# Designing a minibinder for an Actinomycetes DUF6176 family protein

Target, a DUF6176 family protein from Actinomycetes: MPPSVPSGMRLELSRARVLPGAEDLAREWMDMLNRRQDECVKTLSIERCAFESWFLHTESDGVTWIYWFGLTGEGGEPIDVESRLDHDHMDYMRRVKEPGWEEMQPMFMLTPDHIRAALETWGTTGMAHPTPTHHRPHRTSS

Starting design, a 79-residue minibinder: MFPNEKKRVKFIKKELKEYKEIFGEEGFDRLIKLAVKQSYSASEVEKILEIASKHGISLEGVKNDEDFIAFMEKLEKIS

Predicted structure:
């Protein structure tokens, strides 16, 4: 990691080619994530992801790429692989892109000082928000 | 929401470790890596291994993406 990346964090950029003819399906995939943003937000604490974004871009040769850009802390786990969101997300991904990812080298990161301080605190052992302290999800008193 | 392939492979190998003894470490590890690279979920990998085990299908011939695609086509015909 470059020294400009906050302590305990990883800056990541990856891309994959969109399969020929799957460009509209890629847009549909992103529409699904936007509609289900409230579900997606819940994955951030499990994955130790402080920020992520997805991009589509068509190069001058006509090839469309999907990009993932993210900032992750230490000790993150895969999202809940039994969740309906993960199943739908992975199903889109399998139909949209060529297998695997091209990883790009992180070089530099910048944030305002108060954001950097929060990221350093969060990135080593913290979470983006408090974890529920009790296992009573079906109770209205929480 | 990024499918970190190394973390997913590690998680799936832990969850499905009983199949390691059935198929051998090499075949087990290789199949999971190929399936994750192809964006298969943990439950889909479990179904793949269950079908292969039930029908006595070897994983030895599944060494690359092309082999995996052919293998999945074979499994679809059985199921």
């Amino acid at each position: 990691m470059p020294p400009s990346v906050p302590s305990g964090m990883r800056l990541e950029l990856s891309r994959a080619r969109v399969l020929p003819g799957a460009e509209d399906l890629a847009r549909e995939w992103m529409d699904m994530l936007n509609r289900r943003q409230d579900e997606c937000v819940k994955t951030l604490s499990i994955e130790r992801c402080a920020f992520e974004s997805w991009f589509l871009h068509t190069e001058s040769d006509g090839v469309t790429w999907i990009y993932w850009f993210g900032l992750t802390g230490e000790g993150g786990e895969p999202i809940d692989v039994e969740s309906r969101l993960d199943h739908d997300h992975m199903d889109y991904m399998r139909r949209v892109k060529e297998p695997g990812w091209e990883e790009m080298q992180p070089m530099f990161m910048l944030t305002p000082d108060h954001i950097r301080a929060a990221l350093e605190t969060w990135g080593t052992t913290g979470m983006a928000h408090p974890t529920p302290t009790h296992h009573r999800p079906h109770r209205t008193s929480s | 929401m990024f499918p970190n392939e190394k973390k997913r492979v590690k998680f799936i190998k832990k969850e499905l470790k009983e199949y390691k003894e059935i198929f051998g470490e090499e075949g087990f590890d290789r199949l999971i890596k190929l399936a994750v690279k192809q964006s298969y979920s943990a439950s889909e990998v479990e179904k793949i291994l269950e079908i292969a085990s039930k029908h006595g299908i070897s994983l030895e011939g599944v060494k690359n993406d092309e082999d995996f695609i052919a293998f999945m086509e074979k499994l679809e015909k059985i199921s």

The target site combines strand residues such as Glu52 and Trp68, helix residues such as Leu85, His89 and Arg94, and loops around Pro78 and Trp101. The starting binder lays its N-terminal loop across these strands and helices, while its residues 37 to 40 run beside target Arg94 and Pro99. All structures and binding effects described here are computed, not measured.

## Design 1: P3Y

What happens when Pro3, in the binder's N-terminal loop, becomes tyrosine?

Result: The calculation favors this design over the start. Pro3 rests against target Met90, Met93 and Trp101, whereas Tyr3 lies against target Glu47, Gly76, Glu77 and Pro78 and hydrogen-bonds to the Gly76 backbone. A large ring with a polar tip may suit that loop.

Neighboring adjustments could also contribute: binder Phe2 trades target Ser14 for Trp54, and binder Asn4 gains a hydrogen bond to target Glu12. P3Y is carried forward.

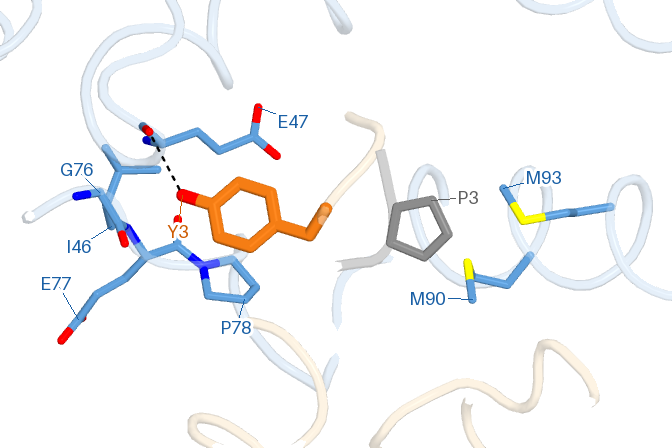
P3Y, with the old side chain gray, the new one orange and target residues blue, including Glu47, Gly76, Pro78 and Met90. Each close-up shows one of several predicted models, with close polar atoms joined by dashes; the discussion ignores those that don't recur across predictions.

## Design 2: S39G

How does glycine fare in place of the binder's loop residue Ser39?

Result: It is strongly disfavored relative to the best design so far. The backbone hydrogen bond to target Arg94 survives, but packing against target Met93 and Arg94 disappears. Glycine may also make the loop too flexible. Ser39 stays.

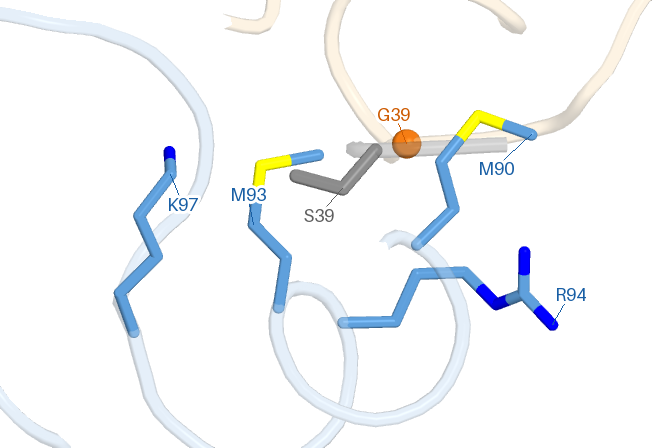
S39G beside target Met90, Met93, Arg94 and Lys97.

## Design 3: K7R

What does arginine do in place of Lys7, in the binder's first helix?

Result: The calculation has no clear preference, so Lys7 stays. Lysine hydrogen-bonds to the backbone of target Gly73, and arginine extends this bonding to target Glu74 and Gly76. It also lies against target Arg10, where repulsion between positive charges may offset the added bonds.

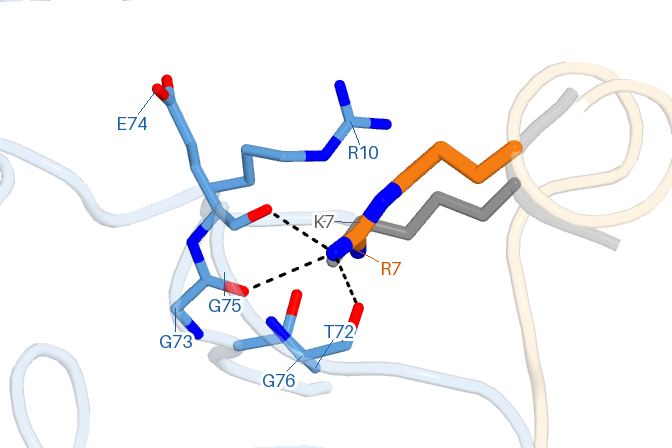
K7R with target Arg10 and the stretch from Thr72 to Gly76.

## Design 4: M1S and F11K

What follows when the binder's terminal Met1 becomes serine and its first-helix Phe11 becomes lysine?

Result: The pair is strongly disfavored by the calculation and is dropped. Met1 nestles among target Cys40, Thr43, Leu85 and His89, with backbone hydrogen bonds to Glu47 and Glu52, while serine only grazes the site. Lys11 keeps the phenylalanine's contact with target Pro78 but loses Val81, and the binder shifts. Lost hydrophobic packing is a likely cause, though the two effects cannot be separated here.

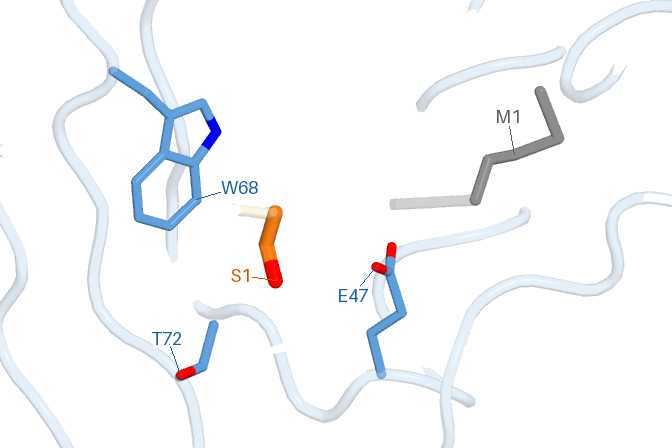
M1S near target Glu47, Trp68 and Thr72, with the old binder superimposed on the new pose.

## Design 5: N4M

How does methionine compare with Asn4 in the binder's N-terminal loop?

Result: The calculation disfavors it, and Asn4 remains. A hydrogen bond to target Glu12 gives way to packing against target Arg10 and Glu12. These charged strand residues probably suit a polar amide better than a greasy side chain.

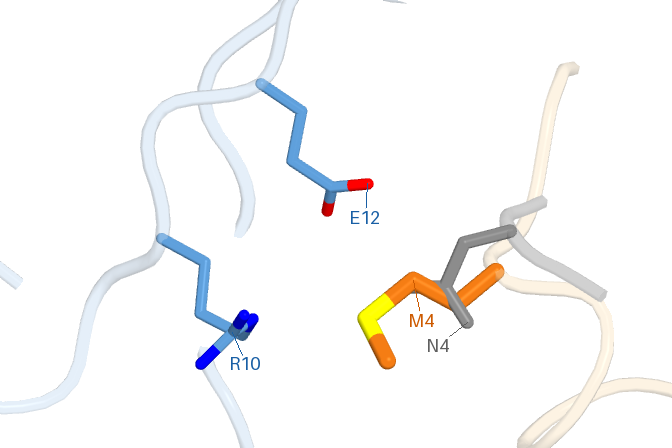
N4M next to target Arg10 and Glu12.

## Design 6: F2D

What is the effect of aspartate at Phe2, in the same binder loop?

Result: This replacement is disfavored and is not kept. Phe2 sits among target Trp54, Trp68 and Trp101, while aspartate touches only Trp101 and Glu103. The binder moves, and its Met1 loses backbone hydrogen bonds to target Glu47 and Glu52. A small acid seems poorly matched to an aromatic pocket edged with glutamates.

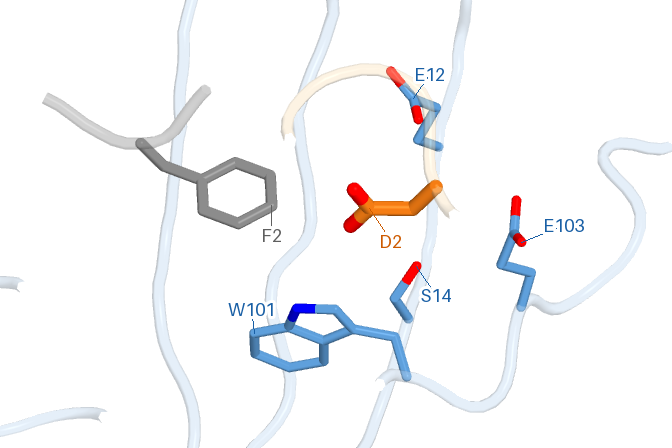
F2D with target Glu12, Ser14, Trp101 and Glu103, the old binder overlaid on the new pose.

## Design 7: N4K

How does the design respond to lysine at binder Asn4?

Result: Lysine is disfavored by the calculation, so Asn4 stays. The hydrogen bond to target Glu12 is exchanged for salt bridges to Glu12 and Glu103. However, the new charge sits near target Arg10, and binder Lys7 loses its hydrogen bond to target Gly73. In this patch of mixed charge, those costs may outweigh the salt bridges.

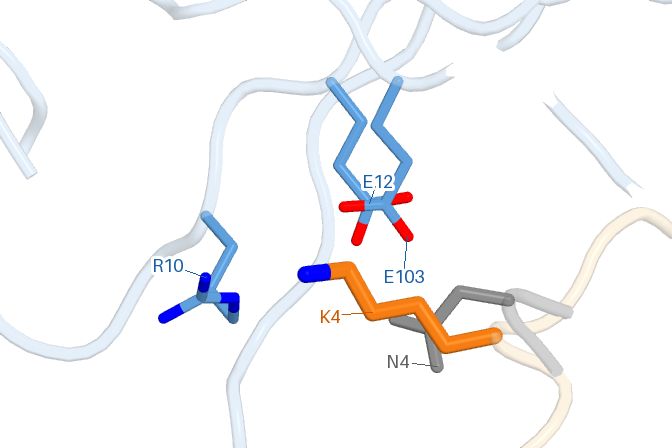
N4K among target Arg10, Glu12 and Glu103.

## Design 8: R8K and S43N

What comes of changing Arg8 to lysine in the binder's first helix and Ser43 to asparagine in its third?

Result: The pair is favored and becomes the best design so far. Lys8 gives up the arginine's salt bridge to target Asp86 and only brushes Met90. Asn43 settles against target Val81, which serine scarcely reaches.

Elsewhere, binder Phe2 regains target Ser14, and binder Lys7 moves its hydrogen bond from the backbone of target Gly73 to that of Glu74. The new packing may compensate for the lost salt bridge, but neither replacement can be credited alone. Both carry forward.

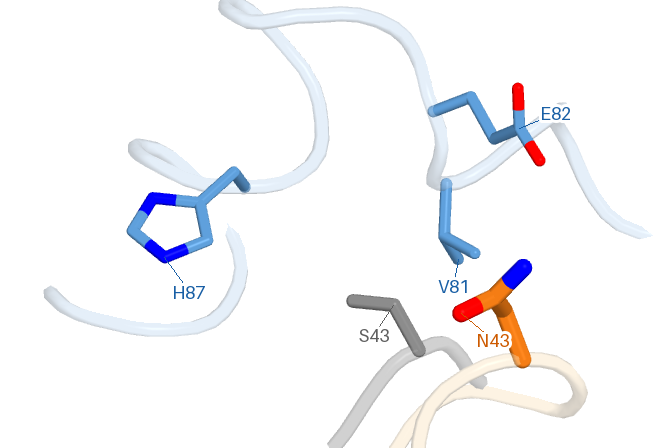
S43N beside target Val81, Glu82 and His87.

## Design 9: K7R

With R8K and S43N in place, how does arginine fare at binder position 7?

Result: This time the calculation favors it, and K7R is carried forward. Both side chains hydrogen-bond to the backbone of target Glu74 and sit near the positive charge of target Arg10. Arginine loses the lysine's salt bridge to Glu74 but packs against Arg10. Design 3 has that packing too, so the contacts do not readily explain the difference. The effect appears to depend on the surrounding sequence.

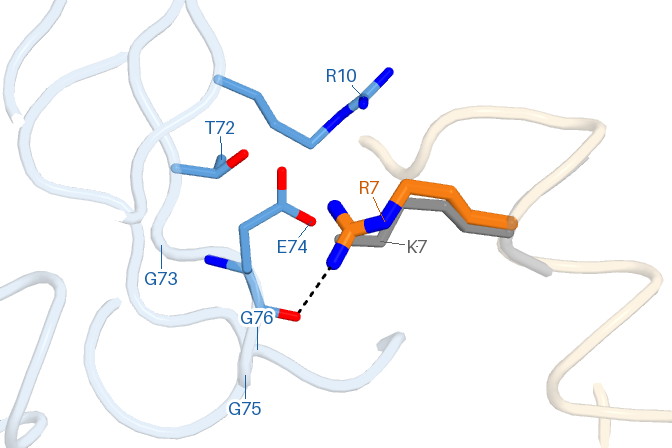
K7R with target Arg10, Gly73, Glu74 and Gly76.

## Design 10: F2T

What happens with threonine in place of binder Phe2?

Result: The design is strongly disfavored, and Phe2 is retained. Threonine touches target Glu12, Trp101 and Glu103, leaving Ser14, Trp54 and Trp68 behind. The binder repositions, and its Met1 again loses backbone bonds to target Glu47 and Glu52. Since threonine is neutral, the missing ring is a likelier common cause with F2D than charge.

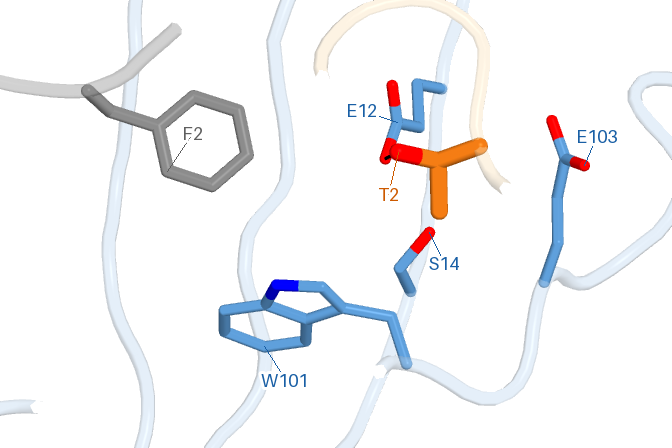
F2T near target Glu12, Ser14, Trp101 and Glu103, with the old binder superimposed on the new pose.

## Design 11: F2R and E44I

How does the binder fare with arginine at Phe2 and isoleucine at Glu44, in its third helix?

Result: The calculation strongly disfavors the combination, and neither replacement is kept. Arg2 reaches target Trp54 and Trp68 but not Ser14 or Trp101. Ile44 loses the glutamate's salt bridge to target Arg94 and its contact with Val81. As the binder shifts, its Tyr3 lets go of target Gly76 and Glu77. Either replacement, or both, could be responsible.

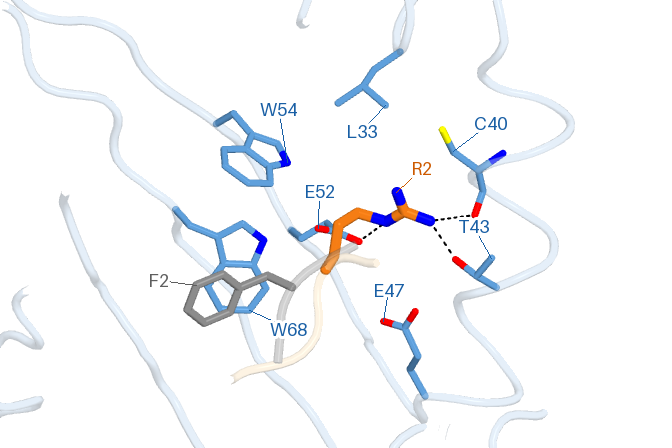
F2R with target residues including Glu47, Glu52, Trp54 and Trp68.

## Design 12: E15A and K37Y

What do alanine at Glu15, in the binder's first helix, and tyrosine at Lys37, in its second, do together?

Result: The design is about level with the best design so far and is not adopted. Binder position 15 has no lasting target contact with either side chain. Tyr37 keeps the contact with target Pro99 and the backbone-to-backbone hydrogen bond with Gly100, adding some packing on Gly100. That bond needs no particular side chain, which may explain the tolerance.

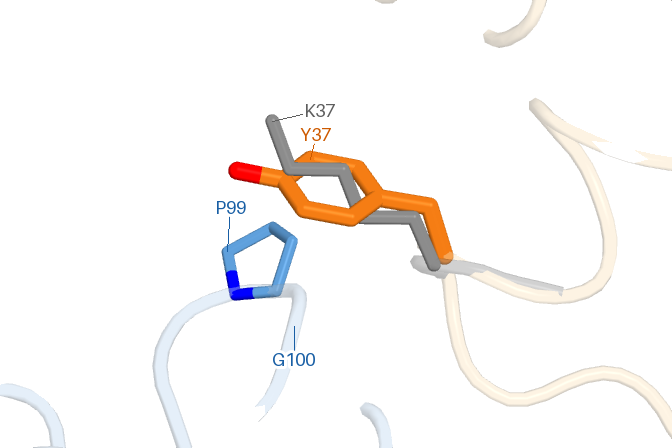
K37Y beside target Pro99 and Gly100.

## Design 13: E5Q

What is the effect of turning Glu5, in the binder's first helix, into glutamine?

Result: Glutamine is strongly disfavored by the calculation, so Glu5 stays. Glutamate leans on target Trp101, whereas glutamine only skims Gly100 and Trp101. The binder moves, its Tyr3 loses target Gly76, and its Lys6 comes near the like charge of target Arg10. The acid may help orient this positively charged stretch of the binder, although it forms no salt bridge with the target.

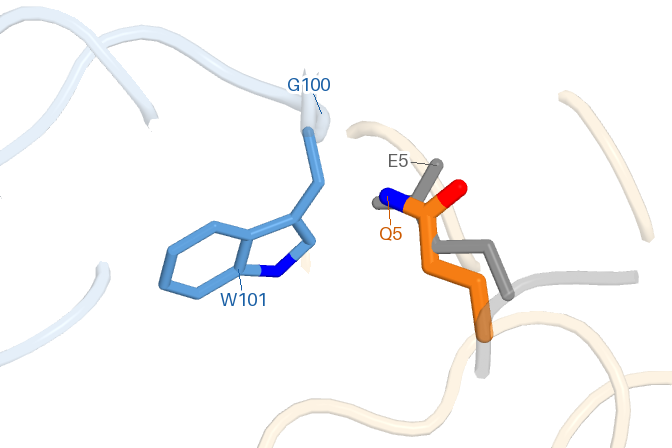
E5Q next to target Gly100 and Trp101.

## Design 14: M1D

How does aspartate compare with the binder's Met1?

Result: The calculation strongly disfavors it, and Met1 remains. Aspartate still touches target His89 but loses the packing on Thr43, Glu52, Ile79 and Leu85, along with the backbone bond to Glu47. It also brings negative charge near target Glu47 and Asp86. Consistent with design 4, this pocket appears to prefer a long nonpolar side chain.

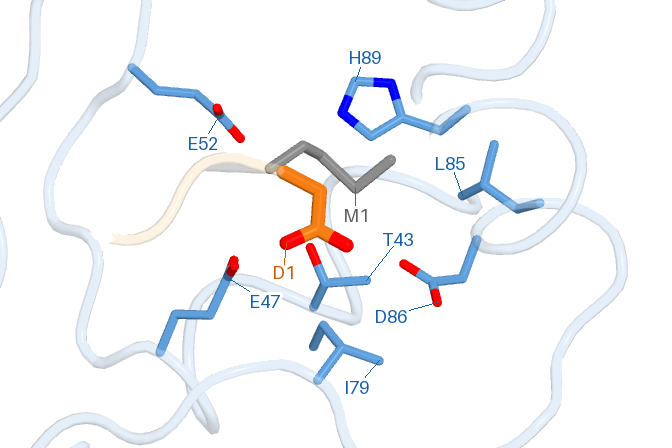
M1D among target residues including Glu47, Ile79, Leu85, Asp86 and His89.

## Design 15: F11A

What follows when binder Phe11 becomes alanine?

Result: This design is strongly disfavored and is set aside. The phenyl ring lies against target Glu77 and Pro78. Alanine touches Pro78 and Val81 instead, and binder Asn43 loses its own contact with Val81. A methyl group probably covers too little of this target loop.

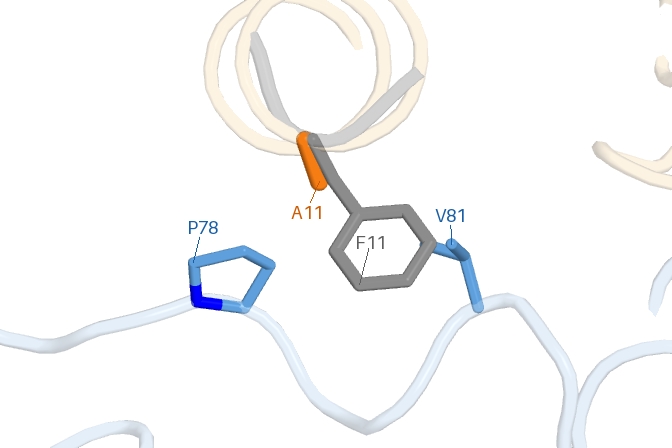
F11A with target Pro78 and Val81, the old binder overlaid on the new pose.

## Design 16: K8I and S41W

What happens when binder Lys8 becomes isoleucine and the binder's loop residue Ser41 becomes tryptophan?

Result: Together they are strongly disfavored, and both are dropped. Position 8 has only glancing contact before and after. Where serine meets just target Val81, Trp41 spreads over Ile79, Val81, Asp86 and Met90 and hydrogen-bonds to the Val81 backbone. Yet the binder shifts, and its Phe2 loses target Ser14, Trp54 and Trp101. The added bulk may unseat Phe2, though a role for K8I cannot be excluded.

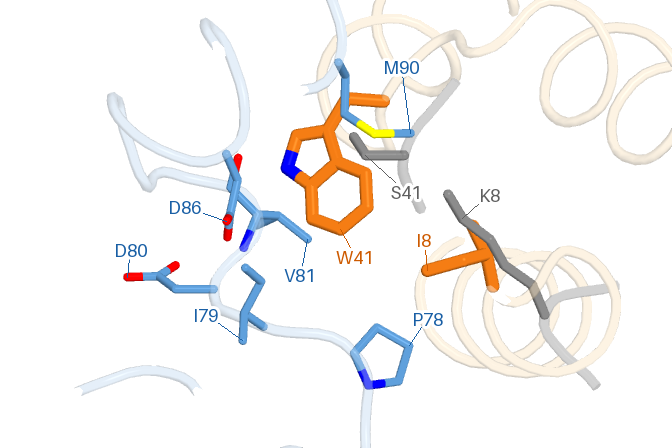
S41W and K8I with target residues including Pro78, Ile79, Val81, Asp86 and Met90.

## Design 17: S39W

How does tryptophan fare at binder Ser39?

Result: It is strongly disfavored by the calculation, and Ser39 stays. Serine fits against target Met93 while its backbone bonds to Arg94. The tryptophan design cannot be placed reliably on the target, so its contacts are unknown. Crowding is one plausible explanation.

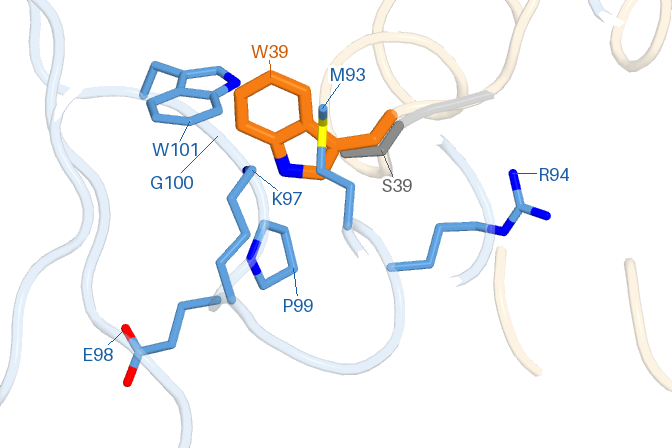
S39W superimposed on the earlier design's pose, near target Met93, Arg94, Pro99 and Trp101.

## The final design

The best design overall is design 9, which carries P3Y, K7R, R8K and S43N. The calculation strongly favors it over the start and predicts its interface with confidence.

Final sequence: MFYNEKRKVKFIKKELKEYKEIFGEEGFDRLIKLAVKQSYSANEVEKILEIASKHGISLEGVKNDEDFIAFMEKLEKIS

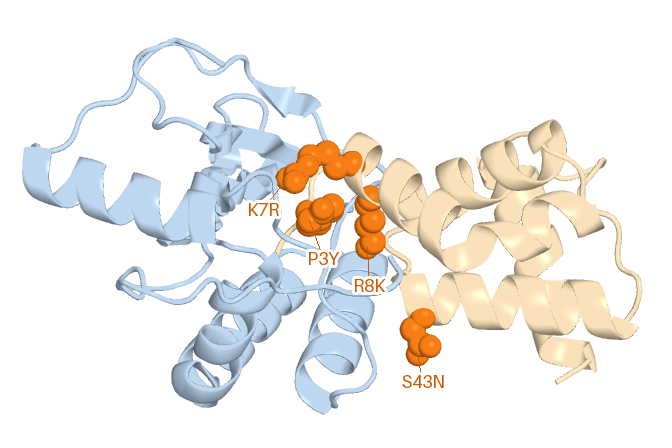
The final complex, with the target pale blue, the binder pale orange and the side chains that differ from the start as orange spheres.

## What this target wants from a binder

The predictions favor an interface anchored by the binder's N-terminal loop. A long nonpolar Met1 fits beside target Leu85 and His89, an aromatic Phe2 sits among the target's tryptophans, and Tyr3 packs and hydrogen-bonds along the target loop at Gly76. Next in the binder, a neutral polar Asn4 is preferred facing target Glu12, an acidic Glu5 beside target Trp101, and a large ring, Phe11, over target Pro78.

On the binder's other contact loop, the predictions favor the small Ser39 over both glycine and tryptophan. Binder Lys8 and Asn43 are favored as a pair, and Arg7 only once that pair is present. Binder positions 15 and 37 appear tolerant, on the evidence of a single joint change.

The predictions argue against shrinking the hydrophobic anchors or giving them a charge, neutralizing binder Glu5, and putting methionine or lysine at binder position 4. Added salt bridges or packing need not improve predicted binding, especially when existing anchors are displaced.